Substitutions in a minibinder against a Pseudomonas phage tail protein

The target is a phage tail protein from Pseudomonas, possibly a single domain of it: MVDSRAAMTSSAHICYNSKRFSLTLSDIAKHLRENSSWHVSVTEWSGYGTVVPQLLVQTPIPFLIQIEDDPDWVPGEIQEIIEWEDLDPNSDIAQRIAQCDARLAVQSTTTDQVINDGSSITVSTLGTAIDPSNFEISDVLIVLCRKIEGVIHDCVNGGVTVR

We start from this 72-residue minibinder: PTEEEILKAKEELEEKIEELKKAIKESKDNEEKHELIQQARDGIWEMRLVKAGLKKARKLRDENGGTPDEVL

Structure prediction before any mutation:
């Protein structure tokens, strides 16, 4: 248990209220560049006749960031967290989730997975002793999360927190 | 890809994601459960692209005055 914190997991969501906080990938990239030494680039993920922009953040365990804000489905998926995580629907945390309508999707990847026009993305822990059951959102992203009053859902280990 | 092909892909992916969510709830092995969650997340990630593609296909249809078949 003690050493599980050294491992990175593959994904988390930072849920927020887009009516109160306007956020773009450019805003996120600026924040990361100003507050870390990480190289941040915009890449494209393509298929189904379209492309979706995302950030590639090159840390020892690279990760991708997308913004999910489509009102047709994103708010509903955020509310599912209450049932998935067995939260008390009357709790303060569930009430905060109820006000969220957008989220940042954060997913670990390998650097090599976005080389050729972003045609595929694979999550990997190759060449490291990383336990994929743990994901720790970097301190830089936690600062951003606080600024947008976000709710963090750990998609791998479970759990919902406000940091 | 046509609007119909994208819609079919969306429906198939929704079914797969729902199957994974059921398997996650039923899993008793922590490592298996986390693998299933990662697969569901990969599907949810792909769903964003599928939905964006469908939205684009519908927008192009609307800009052309309706479906290709409505001209006739």

Every structure and every change in binding that follows is computed, and none is measured.

Mutant: I44→V/E46→M/L49→E; predicted classification: strongly affinity-reducing. In the starting binder, I44 only grazes target E77 and R103, E46 hydrogen-bonds to target Y48, and L49 nestles among target W45, S46, G47, Y48 and V52. The mutant yields no reliable complex. Burying a charge at 49 is a plausible cause, but three things change at once. The starting design remains the incumbent, our best design to this point.

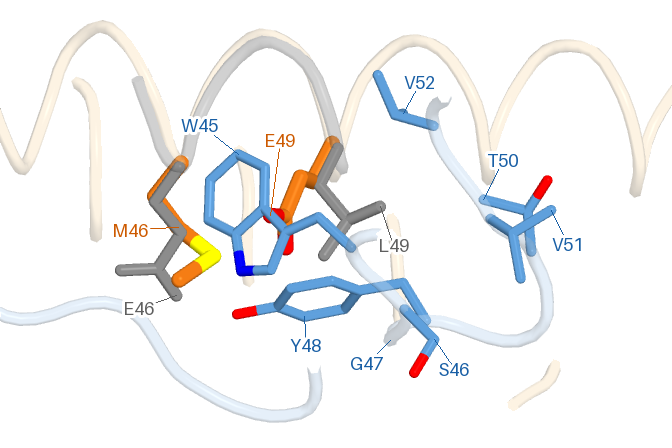
Binder L49→E and E46→M laid onto the earlier pose near target W45, Y48 and V52, with old side chains gray, new ones orange and target residues blue. Throughout, dashed lines are the polar contacts of just the one model drawn; the text follows the consensus of the predictions, so the two can differ.

It is through I44→N that the binder is next modified, and its predicted affinity rises. Where isoleucine hardly reached the target, asparagine rests against target W73 and hydrogen-bonds to target E77. Binder Q38 also picks up target C155. A small amide seems to suit these charged surroundings better than a hydrocarbon does. We carry N44 forward.

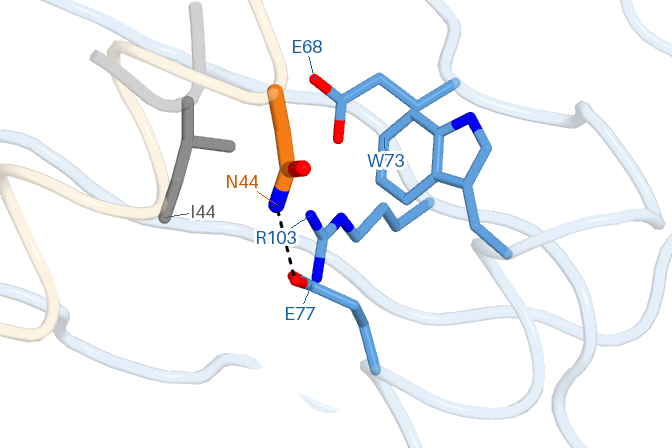
Binder I44→N with target E68, W73, E77 and R103.

The effect of E35→R/R48→N/P68→D on modelled binding is neutral. Binder positions 35 and 68 make no lasting contact before or after. At 48, asparagine keeps the arginine's hydrogen bonds to target Q66 and the backbone of target I67, so the positive charge looks dispensable. Binder N44 switches its hydrogen bond from target E77 to R103. The incumbent stays.

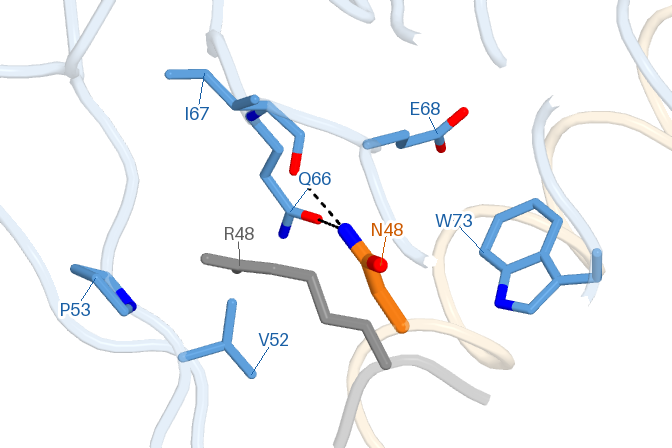
Binder R48→N with target Q66, I67, E68 and W73.

With the incumbent as the baseline, K21→N/W45→R/V50→A/G53→A sharply lowers predicted affinity. Binder K21 gives up its salt bridges to target E77 and E80. Binder W45 had spread across target W45, L64, Q66, A105 and Q107, and arginine keeps only target W45 and Q107. Both new alanines touch target Y48. The lost ring and salt bridges are the likely costs, though we cannot separate them.

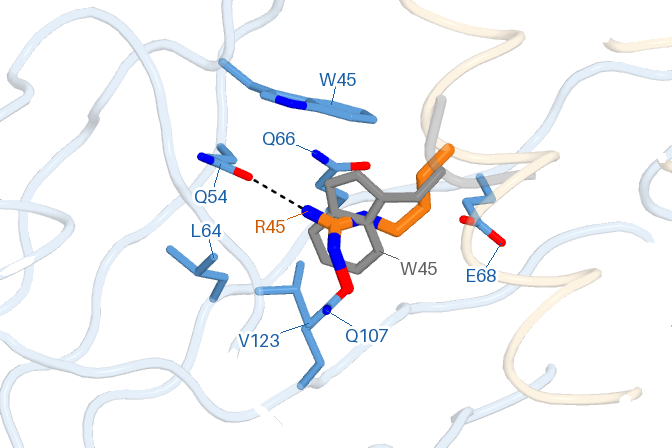
Binder W45→R with target W45, L64, Q66 and Q107.

Mutant: R48→N/V50→I/L72→N; predicted classification: affinity-neutral. This time the binder's N48 hydrogen-bonds to target E68 in place of Q66 and I67. Isoleucine at 50 leans on target Y48 as valine did, and binder position 72 stays clear of the target. Like is roughly traded for like, and nothing is kept.

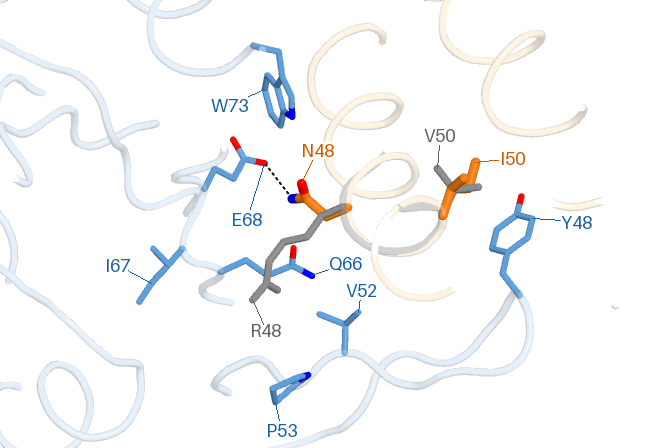
Binder R48→N and V50→I with target Y48, Q66, I67 and E68.

Through K21→V/R48→A/V50→K the binder is modified again, and its expected affinity falls steeply. No trustworthy complex emerges, so we can reason only from the old contacts. Valine cannot form binder K21's salt bridges, alanine cannot supply R48's side-chain hydrogen bonds, and lysine brings a charge to where V50 met target Y48. Any of these could contribute.

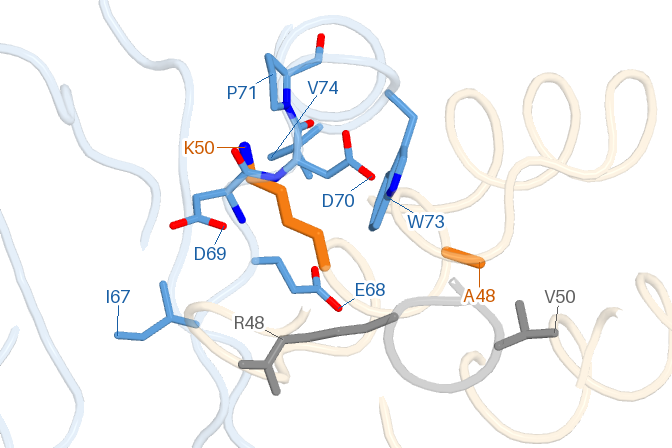
Binder R48→A and V50→K laid onto the earlier pose, with target I67, E68, D70 and W73.

The effect of K25→S on predicted binding is neutral. The binder's lysine just brushes target E83, and serine forms a hydrogen bond to it. Such a bond may earn little if water can serve the same groups equally well. We keep the lysine.

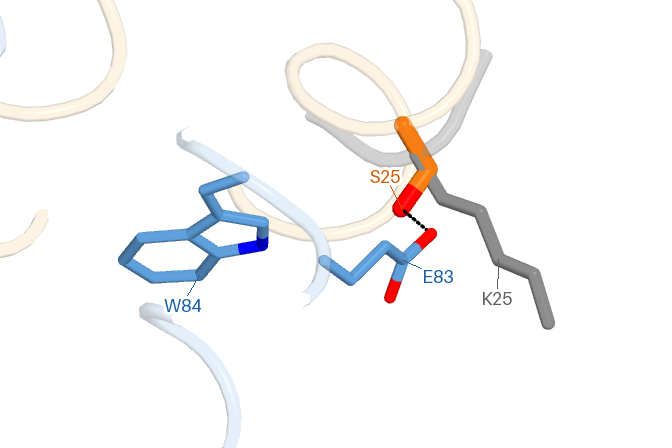
Binder K25→S with target E83 and W84.

Against the incumbent, D42→L/E46→T/G53→S greatly lowers predicted affinity. Binder position 42, formerly at the fringe of target Q107, now meets target S4 and M8. T46 lacks the glutamate's hydrogen bond to target Y48, and S53 loses the glycine's faint contact with target Y48 and T50. The binder settles differently, and its P1 and I6 also leave Y48. The new contacts apparently do not repay a loosened hold on that loop.

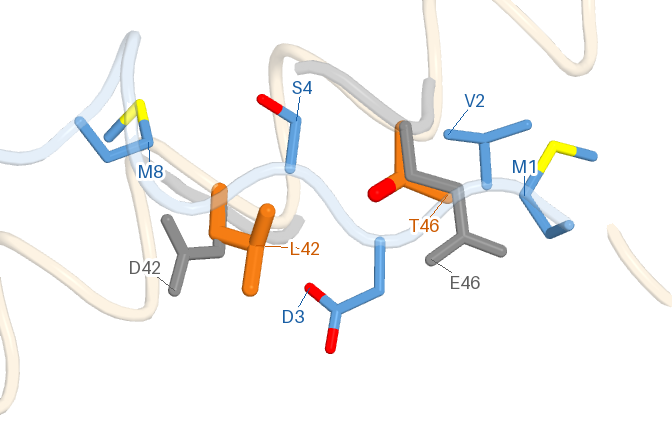
Binder D42→L and E46→T, with the old binder laid onto the new pose, near target M1, S4 and M8.

Mutant: P1→D; predicted classification: affinity-neutral. The binder's proline lies against target Y48 and G49, whereas aspartate merely skims Y48. Elsewhere, binder R41 gains contact with target S11. The contact at the tip of the chain seems to count for little, and the incumbent stands.

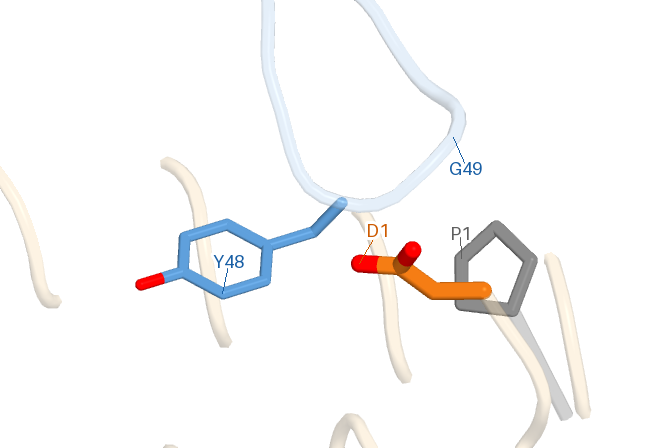
Binder P1→D with target Y48 and G49.

It is through L49→P that the binder now changes, and its modelled affinity falls. Proline still reaches target W45 and G47 but lets go of S46, Y48 and V52. Binder N44 loses target W73, and binder E46 loses its hydrogen bond to target Y48, although binder R41 gains a salt bridge to target E80. Proline probably fills the site poorly, and with no backbone NH it may also strain the binder's second helix.

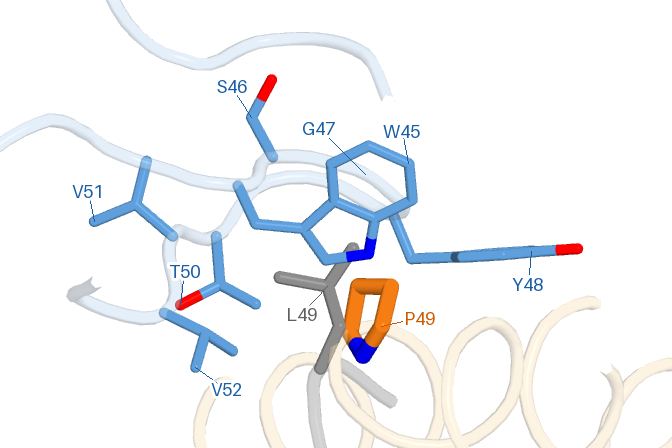
Binder L49→P with target W45, G47, Y48 and V52.

The effect of P1→Y/K21→H/K33→E on predicted binding is detrimental. The binder's new tyrosine keeps target Y48, but H21 loses the salt bridges to target E77 and E80, and E33 loses the hydrogen bond to the backbone of target W84. The binder repositions, with I24 leaving target W84 and H34 leaving target E85. Removing two lysines beside such an acidic helix is a reasonable explanation, though neither is tested alone.

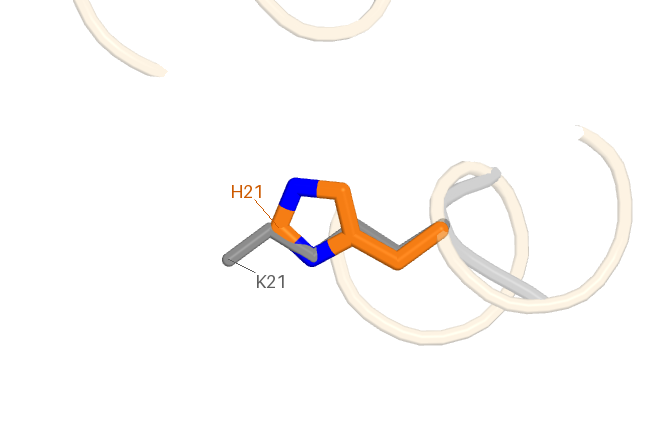
Binder K21→H, with the old binder laid onto the new pose and no target residue near enough to draw.

Relative to the incumbent, I17→M/K51→R/A52→G keeps expected affinity at baseline. Binder positions 17 and 52 have at most marginal contacts either way. At 51, salt bridges to target D70 and D72 give way to contact with target W73, while binder R48 gains a salt bridge to target E68. Gains and losses may simply cancel, and we keep none of these substitutions.

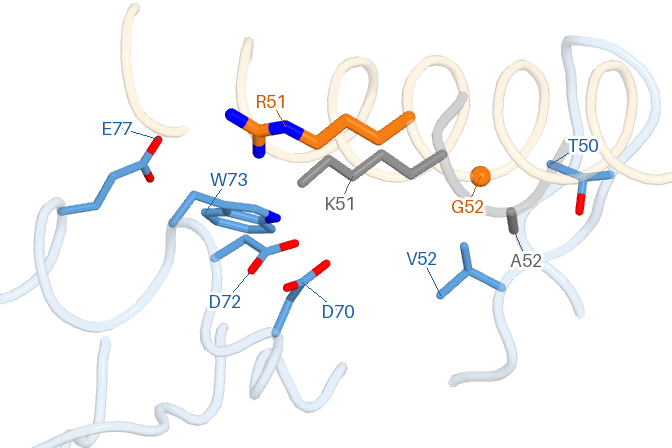
Binder K51→R and A52→G with target T50, D70, D72 and W73.

Mutant: I24→D; predicted classification: strongly affinity-reducing. The binder's isoleucine sits against target W84, and with aspartate there is no credible complex. This single substitution removes a nonpolar partner for the indole ring and puts a negative charge near target E80, E83 and E85. We can infer that the site wants hydrophobic cover, although aspartate could also weaken the binder's own helix.

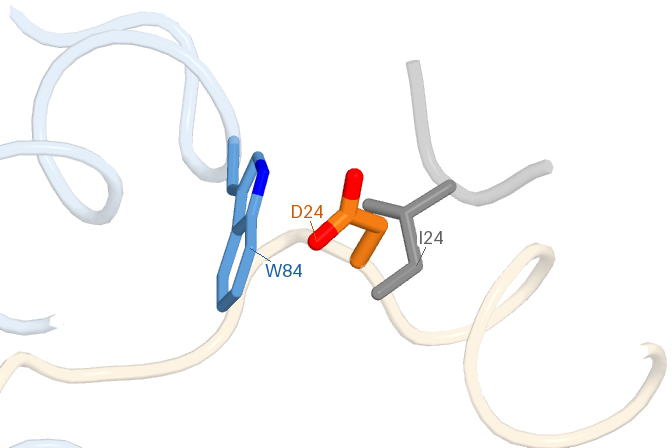
Binder I24→D laid onto the earlier pose, with target W84.

With R48→K as the modification, the binder's predicted affinity holds steady. Lysine keeps the hydrogen bond to the backbone of target I67, drops the one to Q66 and adds contact with target V52. The position appears to accept several hydrogen-bond donors. The incumbent is unchanged.

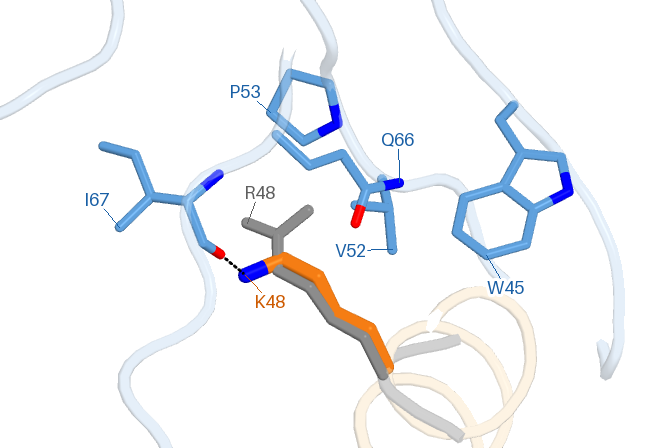
Binder R48→K with target V52, Q66 and I67.

The effect of L49→E on computed binding is severely detrimental. This substitution appeared in the first mutant, and here it is enough by itself to leave no dependable complex. Binder L49 is enclosed by target W45, Y48, V52 and the intervening backbone. A carboxylate there would presumably shed its water without finding a positive partner.

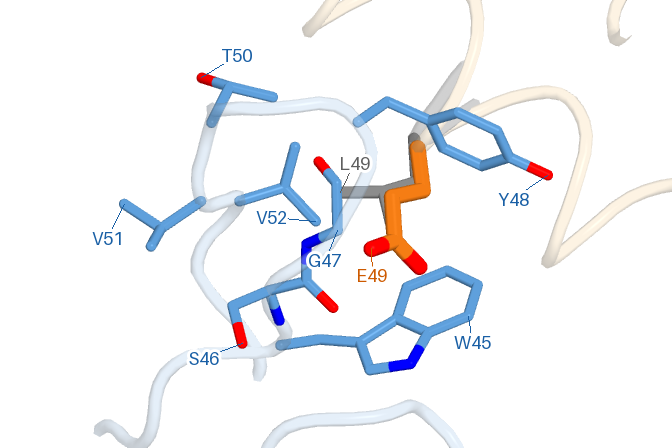
Binder L49→E laid onto the earlier pose, with target W45, G47, Y48 and V52.

With the incumbent as the baseline, E4→K/E31→K/R48→N/L49→Q raises predicted affinity. Binder Q49 retains most of the leucine's packing and adds hydrogen bonds to the backbone of target W45, G47 and T50. Glutamine is shaped much like glutamate, but it is uncharged and can donate to backbone carbonyls. Binder N48 keeps its bonds to target Q66 and I67 and, along with binder M47, touches target W73.

Neither new lysine makes a lasting contact, though both may complement the target's negative charge. Q49 is a tempting explanation, since earlier mutants with N48 were neutral, but it is never isolated. All four substitutions enter the incumbent.

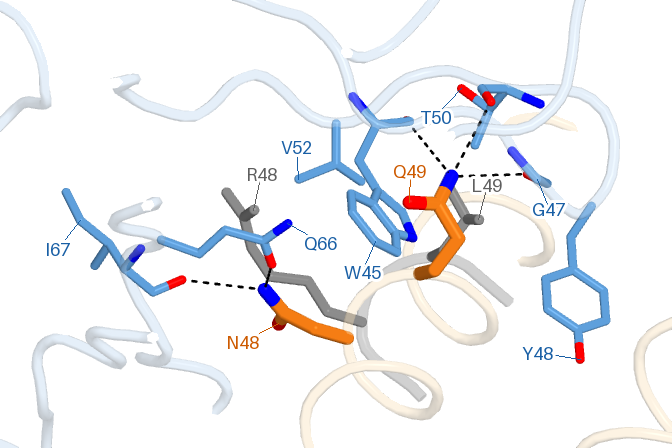
Binder L49→Q and R48→N with target W45, G47, T50, Q66 and I67.

Mutant: A40→V/R41→A/V50→I; predicted classification: affinity-enhancing. Binder V40 now presses against target W84, which alanine scarcely reached, and I50 keeps the contact with target Y48. Binder R41 had touched target H13, W84 and C155 and formed a salt bridge to target E77, but it also lay close to the like-charged target R103. Alanine gives up nearly all of this. Relief of that repulsion and better cover of W84 may outweigh the loss, but no single substitution can be credited. We keep all three.

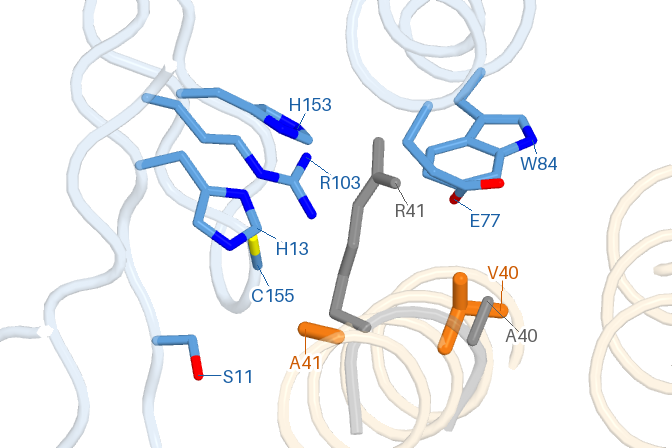
Binder R41→A and A40→V with target H13, E77, W84, R103 and C155.

That incumbent is the best design overall, with a confidently modelled interface and far better predicted binding than the start. It carries E4→K/E31→K/A40→V/R41→A/I44→N/R48→N/L49→Q/V50→I.

Its sequence is: PTEKEILKAKEELEEKIEELKKAIKESKDNKEKHELIQQVADGNWEMNQIKAGLKKARKLRDENGGTPDEVL

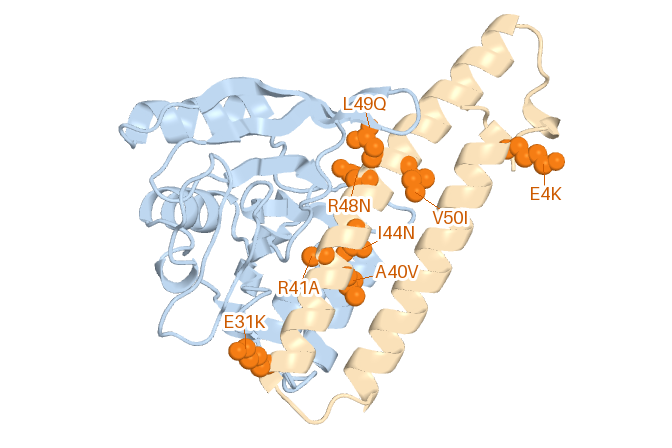
The final complex, with the target pale blue, the binder pale orange and side chains that differ from the start as orange spheres.

So what does this target want? The predictions favor nonpolar cover for target W84, supplied by binder I24, I37 and V40. They favor keeping binder W45 across the strands bearing target L64, Q66, A105 and Q107, though its only replacement came with other changes. At the target's Y48 loop, they favor an uncharged residue at binder 49, either leucine or a glutamine that can bond to the backbone, supported by E46 and by valine or isoleucine at 50.

Around these anchors, the predictions favor a small amide at binder 44, beside target W73, E77 and R103, and a hydrogen-bond donor at 48, facing target Q66 and I67. Lysines at binder 21, 33 and 51 suit the acidic target residues E77, E80, D86, D70 and D72, though none is tested alone. A small residue serves at 41, near target R103, at least alongside V40 and I50.

The predictions most clearly disfavor aspartate at binder 24 and glutamate or proline at 49. More tentatively, they warn against replacing binder K21, W45 or E46, since every mutant that does so is expected to bind more weakly.